Interviewer: The target is the uncharacterized Escherichia coli protein YfeD: MKRLRNKMTTEELAECLGVAKQTVNRWIREKGWKTEKFPGVKGGRARLILVDTQVCEFIQNTPAFHNTPMLMEAEERIAEYAPGARAPAYRQIINAIDNMTDIEQEKVAQFLSREGIRNFLARLDIDESA

The starting minibinder is: SEEEKEEKAFKKFVKKMYKEFEEALKLYEKGDSDKFYEVYDMINNSPFSEKYKLRVIAKLRIKFGPTNPLAAFILTLILYALYKEEKKRKAAQQ

A model of the two together, with the target as the first chain:
Amino acid sequence: MKRLRNKMTTEELAECLGVAKQTVNRWIREKGWKTEKFPGVKGGRARLILVDTQVCEFIQNTPAFHNTPMLMEAEERIAEYAPGARAPAYRQIINAIDNMTDIEQEKVAQFLSREGIRNFLARLDIDESA
Amino acid sequence: SEEEKEEKAFKKFVKKMYKEFEEALKLYEKGDSDKFYEVYDMINNSPFSEKYKLRVIAKLRIKFGPTNPLAAFILTLILYALYKEEKKRKAAQQ
Repeated sequence: MKRLRNKMTTEELAECLGVAKQTVNRWIREKGWKTEKFPGVKGGRARLILVDTQVCEFIQNTPAFHNTPMLMEAEERIAEYAPGARAPAYRQIINAIDNMTDIEQEKVAQFLSREGIRNFLARLDIDESA
Repeated sequence: SEEEKEEKAFKKFVKKMYKEFEEALKLYEKGDSDKFYEVYDMINNSPFSEKYKLRVIAKLRIKFGPTNPLAAFILTLILYALYKEEKKRKAAQQ
């Protein structure tokens, strides 16, 4: 596995994650990740991605990262040996959202903006008392 | 029993890995990511079976992952690397 660093080119990060370079480029564009111009690179506009908490959180919760066949096998194996060590509920929720269509995501976003999280949970009959 | 002794060794190793991984997180904030590879090496080269090695990662994930996205991410990468190596070991036994 390629060594993870605080600042990485798109190609380096793609290799580290086992995803296509174009996937990383799409993430930068869509999520507005912080980048720096890589000084000393001849003839190129190489960018260094700042691998901060926001970037790590996104990647950890993206289906493209978790859908690699080898990682899916590893997650099944660890769950078999340590059932209580499944991915945190937050990541499970984010993964489900990422599997929604763009239209579905937009409608949920509009509802949350308009009604708030308390009304969203109430609609699902979710409360803390149980 | 022999199972009880192995579980004691495992718990002791987990406590050590908690300390090592916490230090690795601090060093990463200072721009030094090398300690994460040391943590991987300590788990990978330990005398424990695949089951216990994955349980170490699970313990670290439970302790550090919920409140630290960097920790969750790194532990997923360590899981991936460790599992690839364990598959190689399994294939070599065939």

All structures and binding outcomes discussed here are computed predictions, not measurements.

The first round makes the binder replacements Y28Q, D34G and Y80F. What do the original residues touch, and what happens?

Designer: Tyr28 lies against target Arg5 and Asn6 and hydrogen-bonds to the Val51 backbone. Asp34 pairs with target Arg3, and Tyr80 rests on target Met70 and Leu71. The set is predicted to weaken binding greatly, and the binder cannot be placed reliably, so no new contact can be trusted. The starting design remains the template, the best so far, on which the next round builds.

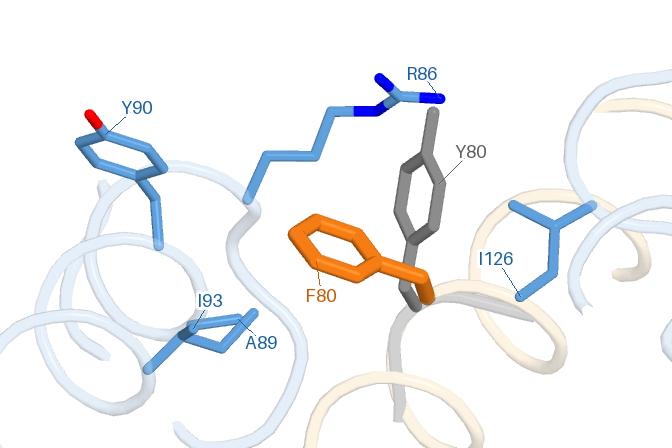
Y80F is shown with the old binder laid onto the new pose, the old side chain gray, the new one orange, and target Arg86, Ala89, Tyr90, Ile93 and Ile126 blue. Dashes in these pictures mark polar contacts in a single prediction; the discussion ignores those that don't recur across predictions.

Interviewer: What about L54Y, I62D and Y80V?

Designer: Leu54, in helix 3, sits against target Arg77, Ile78 and Tyr81. Ile62 grazes target Gly84, and Tyr80, in helix 4, covers target Met70 and Leu71. This combination comes out ahead in the prediction and becomes the template. Tyr54 keeps the same neighbors, Asp62 meets target Arg86, and Val80 retains target Leu71. A broader ring at 54 or an acid near arginine may help, but their effects cannot be separated.

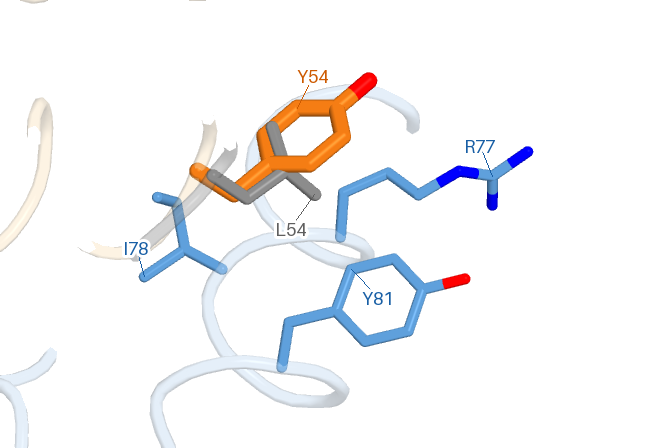
L54Y is shown with target Arg77, Ile78 and Tyr81.

Interviewer: How do Y28N and R61S fare?

Designer: Tyr28, in helix 1, contacts target Asn6 and the Val51 backbone, while Arg61, in helix 3, forms a salt bridge with target Glu75. The calculation strongly disfavors the pair. No dependable binding geometry emerges, though both new side chains may be too short to reach the old partners.

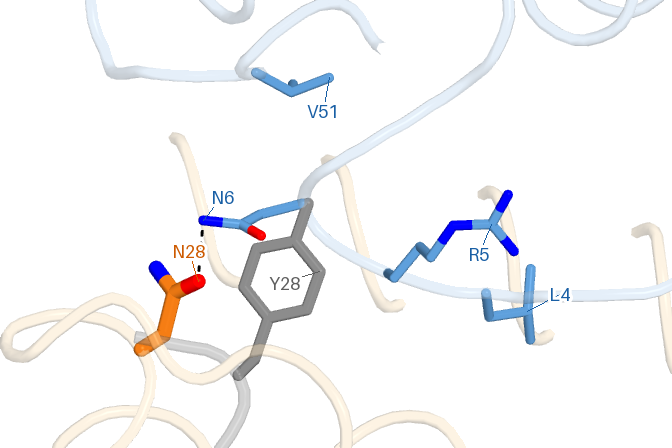
Y28N appears beside target Leu4, Arg5, Asn6 and Val51.

Interviewer: And Y28M with R61W, at those same positions?

Designer: Again Tyr28 starts out bonded to target Val51, and Arg61 to target Glu75. These replacements are expected to reduce affinity sharply. Met28 only brushes Val51, while Trp61 reaches target Pro88, Arg91 and the Arg86 backbone. Nonpolar bulk apparently cannot make up for the lost hydroxyl and positive charge.

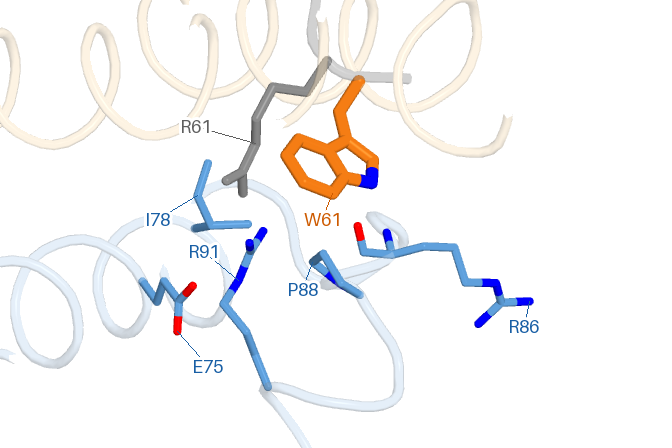
R61W is drawn with target Glu75, Ile78, Arg86, Pro88 and Arg91.

Interviewer: What does Y37W do alone?

Designer: Tyr37, in helix 2, touches target Met1 and hydrogen-bonds to the Leu4 backbone. Tryptophan is predicted to strengthen binding and joins the template. It keeps that bond and lies against target Arg3 and Leu4, while binder Asp41 gains a salt bridge to Arg3. An aromatic ring that can donate a hydrogen bond seems to suit this loop.

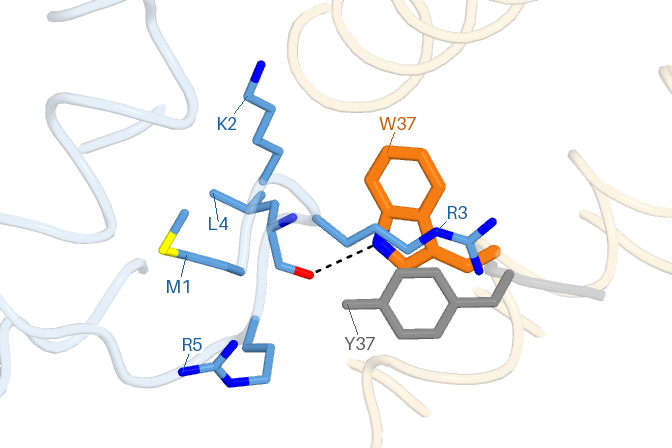
Y37W is shown along target Met1 through Arg5.

Interviewer: The next round combines R61E and F73N. How does it go?

Designer: Arg61 pairs with target Glu75, and Phe73, in helix 4, nestles among target Leu4, Leu17, Cys56, Ile59, Gln60 and Phe65. The variant comes out far behind in the prediction. Glu61 loses the salt bridge, and Asn73 bonds to the target's Cys56 backbone but gives up Leu4, Leu17 and Phe65. Charge reversal, a polar group in a greasy pocket, or both could be responsible.

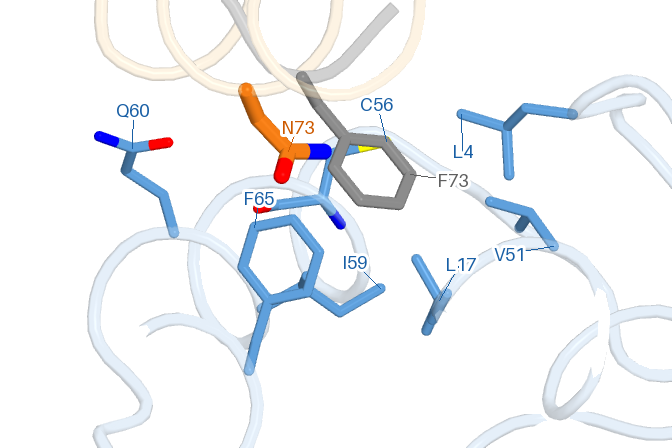
F73N is drawn among target Leu4, Leu17, Cys56, Ile59, Gln60 and Phe65.

Interviewer: What happens with W37N and L70R?

Designer: Trp37 lies on target Arg3 and Leu4, whereas Leu70, in helix 4, only skims target Thr53 and Cys56. The pair is predicted to impair binding. Arg70 reaches target Asp52, Cys56 and the Val51 backbone, but binder Tyr28 loses its own bond to Val51, and Asn37 makes little contact. Those losses may outweigh what arginine adds.

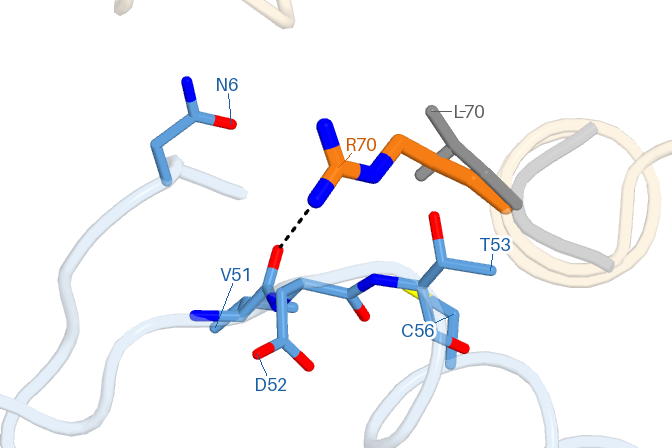
L70R appears with target Asn6, Val51, Asp52, Thr53 and Cys56.

Interviewer: And S33D together with W37Y?

Designer: Ser33, in helix 2, touches target Arg5, next to where Trp37 holds target Arg3 and Leu4. This round is disfavored by the calculation. Yet Asp33 forms a salt bridge with Arg3, and Tyr37 bonds along the target backbone from Lys2 to Leu4. Binder Asp41 loses its bridge and Tyr28 its bond to target Val51, but the contacts give no clear explanation.

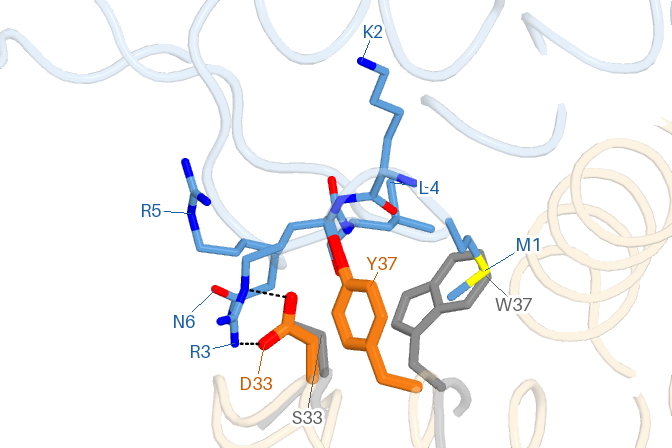
W37Y and S33D are shown along target Met1 through Asn6.

Interviewer: How about W37Y, A72Y and F73V?

Designer: Trp37 sits on target Arg3 and Leu4, Ala72 just reaches target Gln60, and Phe73 fills the pocket around target Ile59. Together the replacements are expected to reduce affinity. Tyr37 keeps the bond to target Leu4, Tyr72 meets target Gln60, His66 and Arg91, and Val73 retains only target Cys56, Ile59 and Gln60. The pocket is less filled, but no single replacement can be blamed.

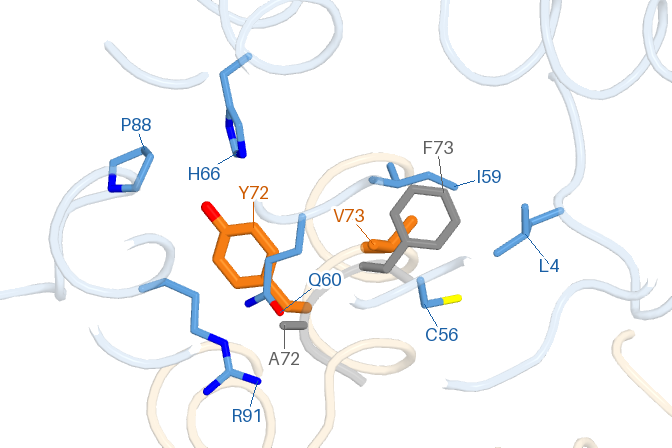
F73V and A72Y are drawn with target Leu4, Cys56, Ile59, Gln60, His66 and Arg91.

Interviewer: What comes of W37E, P69I and V80N?

Designer: Trp37 bonds to the target's Leu4 backbone, Pro69 rests on target Thr53 and Glu57, and Val80 touches target Leu71. The set comes out behind in the prediction. Glu37 pairs with target Lys2, Ile69 contacts target Glu57 and Gln60, and Asn80 shifts to target Met70. Binder Phe73 and Leu77 both leave target Phe65, so poorer hydrophobic packing is a plausible cause.

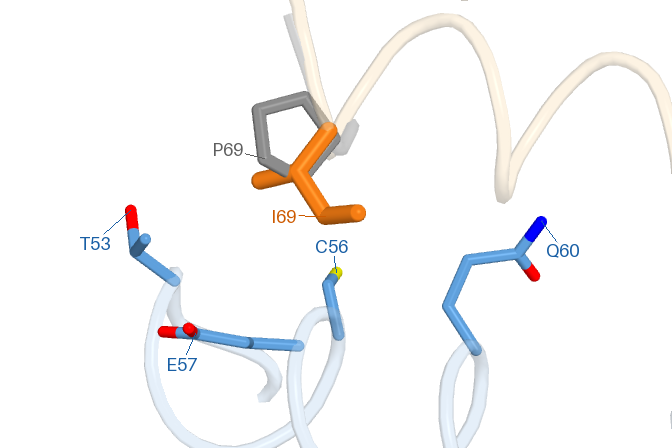
P69I appears beside target Thr53, Cys56, Glu57 and Gln60.

Interviewer: What does A72Y do by itself?

Designer: Ala72, in helix 4, makes only glancing contact with target Gln60. Predicted binding is essentially unchanged, so the template keeps alanine. Tyr72 lies against target Gln60 and Arg91, which suggests there is room for a ring here but little reward for one.

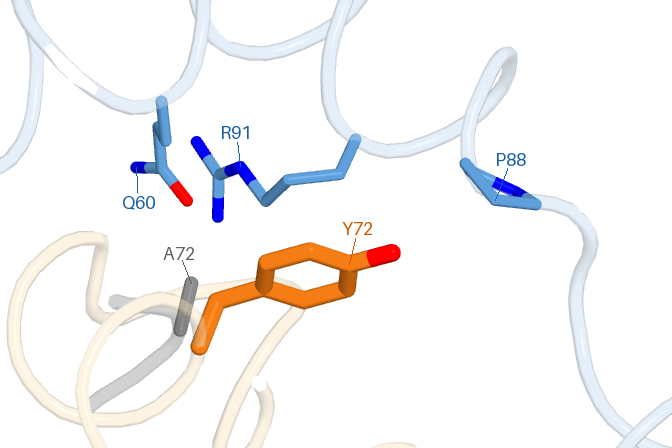
A72Y is shown with target Gln60, Pro88 and Arg91.

Interviewer: And L70I with F73V?

Designer: Leu70 skims target Thr53 and Cys56, while Phe73 spans the pocket from target Leu4 to Phe65. The calculation slightly favors this pair, and both enter the template. Ile70 settles against target Asp52, Thr53 and Cys56, and Val73 against target Cys56, Ile59 and Gln60. Closer packing at 70 may compensate for a smaller, still nonpolar residue at 73.

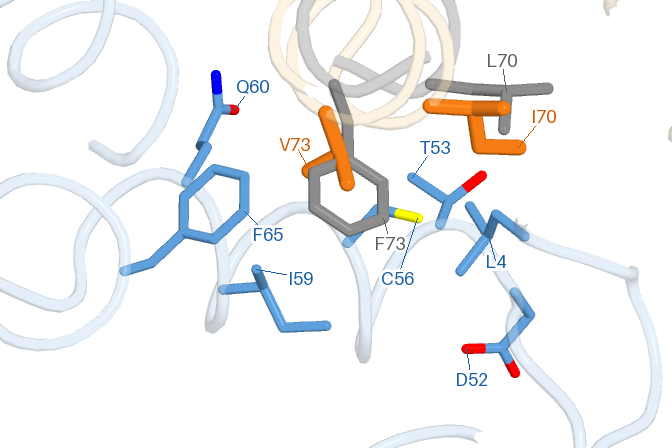
F73V and L70I are drawn with target Leu4, Asp52, Thr53, Cys56, Ile59, Gln60 and Phe65.

Interviewer: How does D62W fare?

Designer: Asp62, in helix 3, touches target Arg86 and bonds to its backbone. The variant comes out about level in the prediction, and aspartate stays. Trp62 finds no lasting partner, so the Arg86 contact probably contributes little.

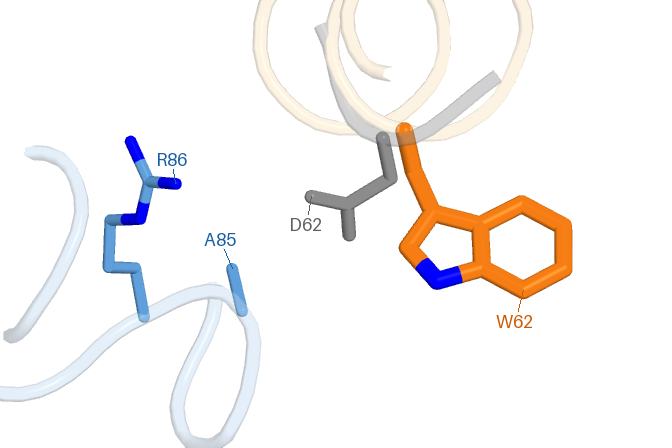
D62W appears with target Ala85 and Arg86.

Interviewer: What about S33Y and E86D?

Designer: Ser33 touches target Arg5 and hydrogen-bonds to Asn6, while Glu86, in helix 4, forms a salt bridge with target Arg77. Expected affinity hardly moves, leaving the template as it is. Tyr33 lies along target Leu4 to Asn6 and bonds to the Val51 backbone, which binder Tyr28 releases. Asp86 loses target Arg77, but binder Glu50 picks it up. These exchanges may cancel out.

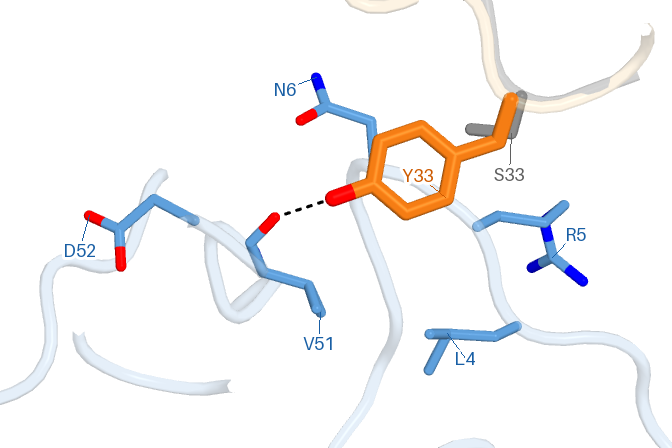
S33Y is shown with target Leu4, Arg5, Asn6, Val51 and Asp52.

Interviewer: What happens with W37Y and E50D?

Designer: Trp37 now rests on target Arg3 and bonds to the Leu4 backbone, and Glu50, in helix 3, grazes target Tyr81. The pair is predicted to improve binding and is carried forward. Tyr37 keeps both contacts and adds target Met1, which binder Tyr40 and Ile78 also reach. Asp50 has no stable partner. Packing around Met1 may help, but tryptophan was favored in an earlier template, so either the preferred ring depends on its surroundings or E50D contributes indirectly.

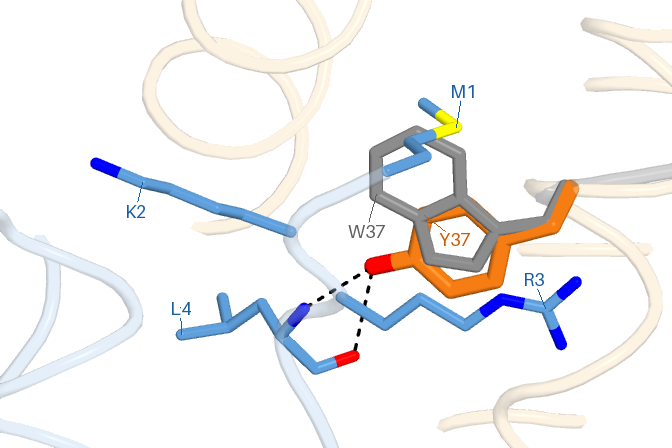
W37Y is shown with target Met1 through Leu4, with the old binder laid onto the new pose.

Interviewer: And K11T, Y37D and K63Y?

Designer: Binder Lys11 and Lys63 make no consistent contact, whereas Tyr37 engages target Met1, Arg3 and Leu4. This round is predicted to weaken binding. Thr11 and Tyr63 remain unengaged, and Asp37 touches only target Lys2. Losing the ring and its hydrogen bond is the likeliest reason, although that replacement is not isolated.

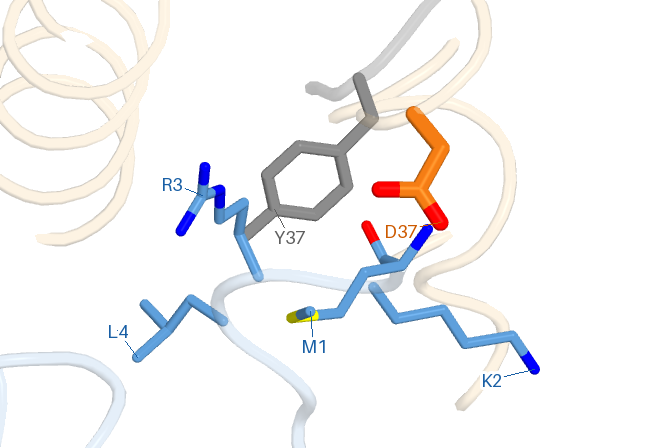
Y37D is drawn beside target Met1, Lys2, Arg3 and Leu4.

Interviewer: How do Y18R and G31T do?

Designer: Tyr18, in helix 1, has no regular partner, and Gly31, in the following loop, brushes target Asn6. The calculation has no real preference, so neither is kept. Arg18 stays unengaged, and Thr31 bonds to Asn6 through its own backbone. Binder Asp32 gains contacts with target Arg5 and Asn6 as binder Ser33 loses them, perhaps an even trade.

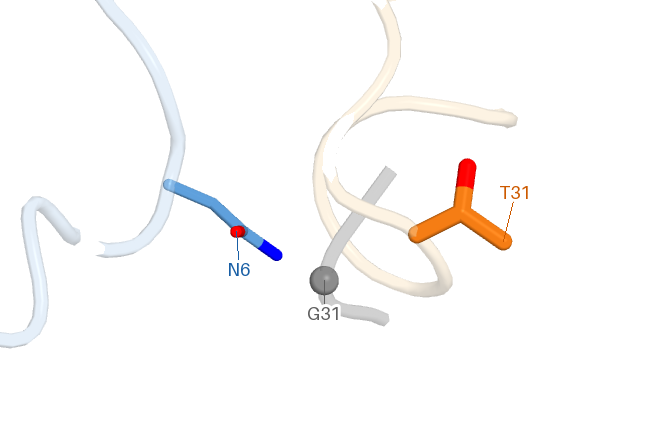
G31T appears next to target Asn6.

Interviewer: Which design is best overall?

Designer: It carries E50D, L54Y, I62D, L70I, F73V and Y80V, with position 37 back at tyrosine. It comes out far ahead of the start in the prediction, and its interface is modelled with confidence.

Its sequence is: SEEEKEEKAFKKFVKKMYKEFEEALKLYEKGDSDKFYEVYDMINNSPFSDKYKYRVIAKLRDKFGPTNPIAAVILTLILVALYKEEKKRKAAQQ

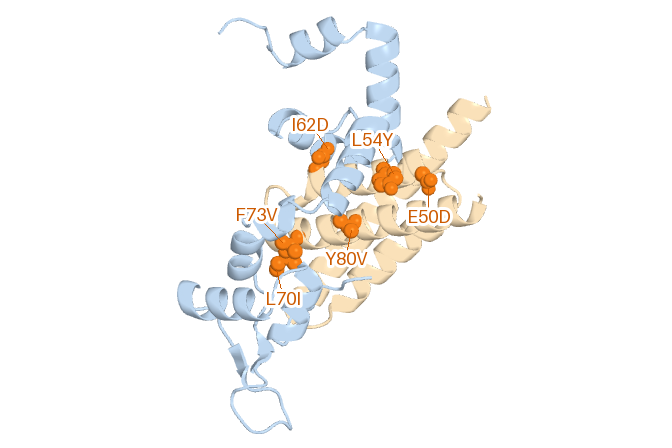
The whole final complex is shown with the target pale blue, the binder pale orange, and side chains that differ from the start as orange spheres.

Interviewer: What does this target want from a binder?

Designer: Along the target's N-terminal loop, the predictions favor aromatic side chains that can hydrogen-bond to backbone: tyrosine at binder position 28, and tyrosine or tryptophan at 37. Every variant lacking Tyr28, or carrying asparagine or an acid at 37, is disfavored, though each has other replacements too.

On helix 3, they favor keeping Arg61 opposite target Glu75, again on evidence from combined replacements, with Tyr54 against target Arg77, Ile78 and Tyr81. On helix 4, the preferred design has a largely nonpolar face: Ile70 and Val73 by target Cys56, and Val80 on target Met70 and Leu71. Binder Thr76, Leu77, Leu79 and Tyr83 extend that face but are never varied.

Extra bulk at binder position 62 or 72 brings no predicted gain. The predictions lean against polar replacements at 73 and 80, and against giving up the ring at 37, even for a new salt bridge.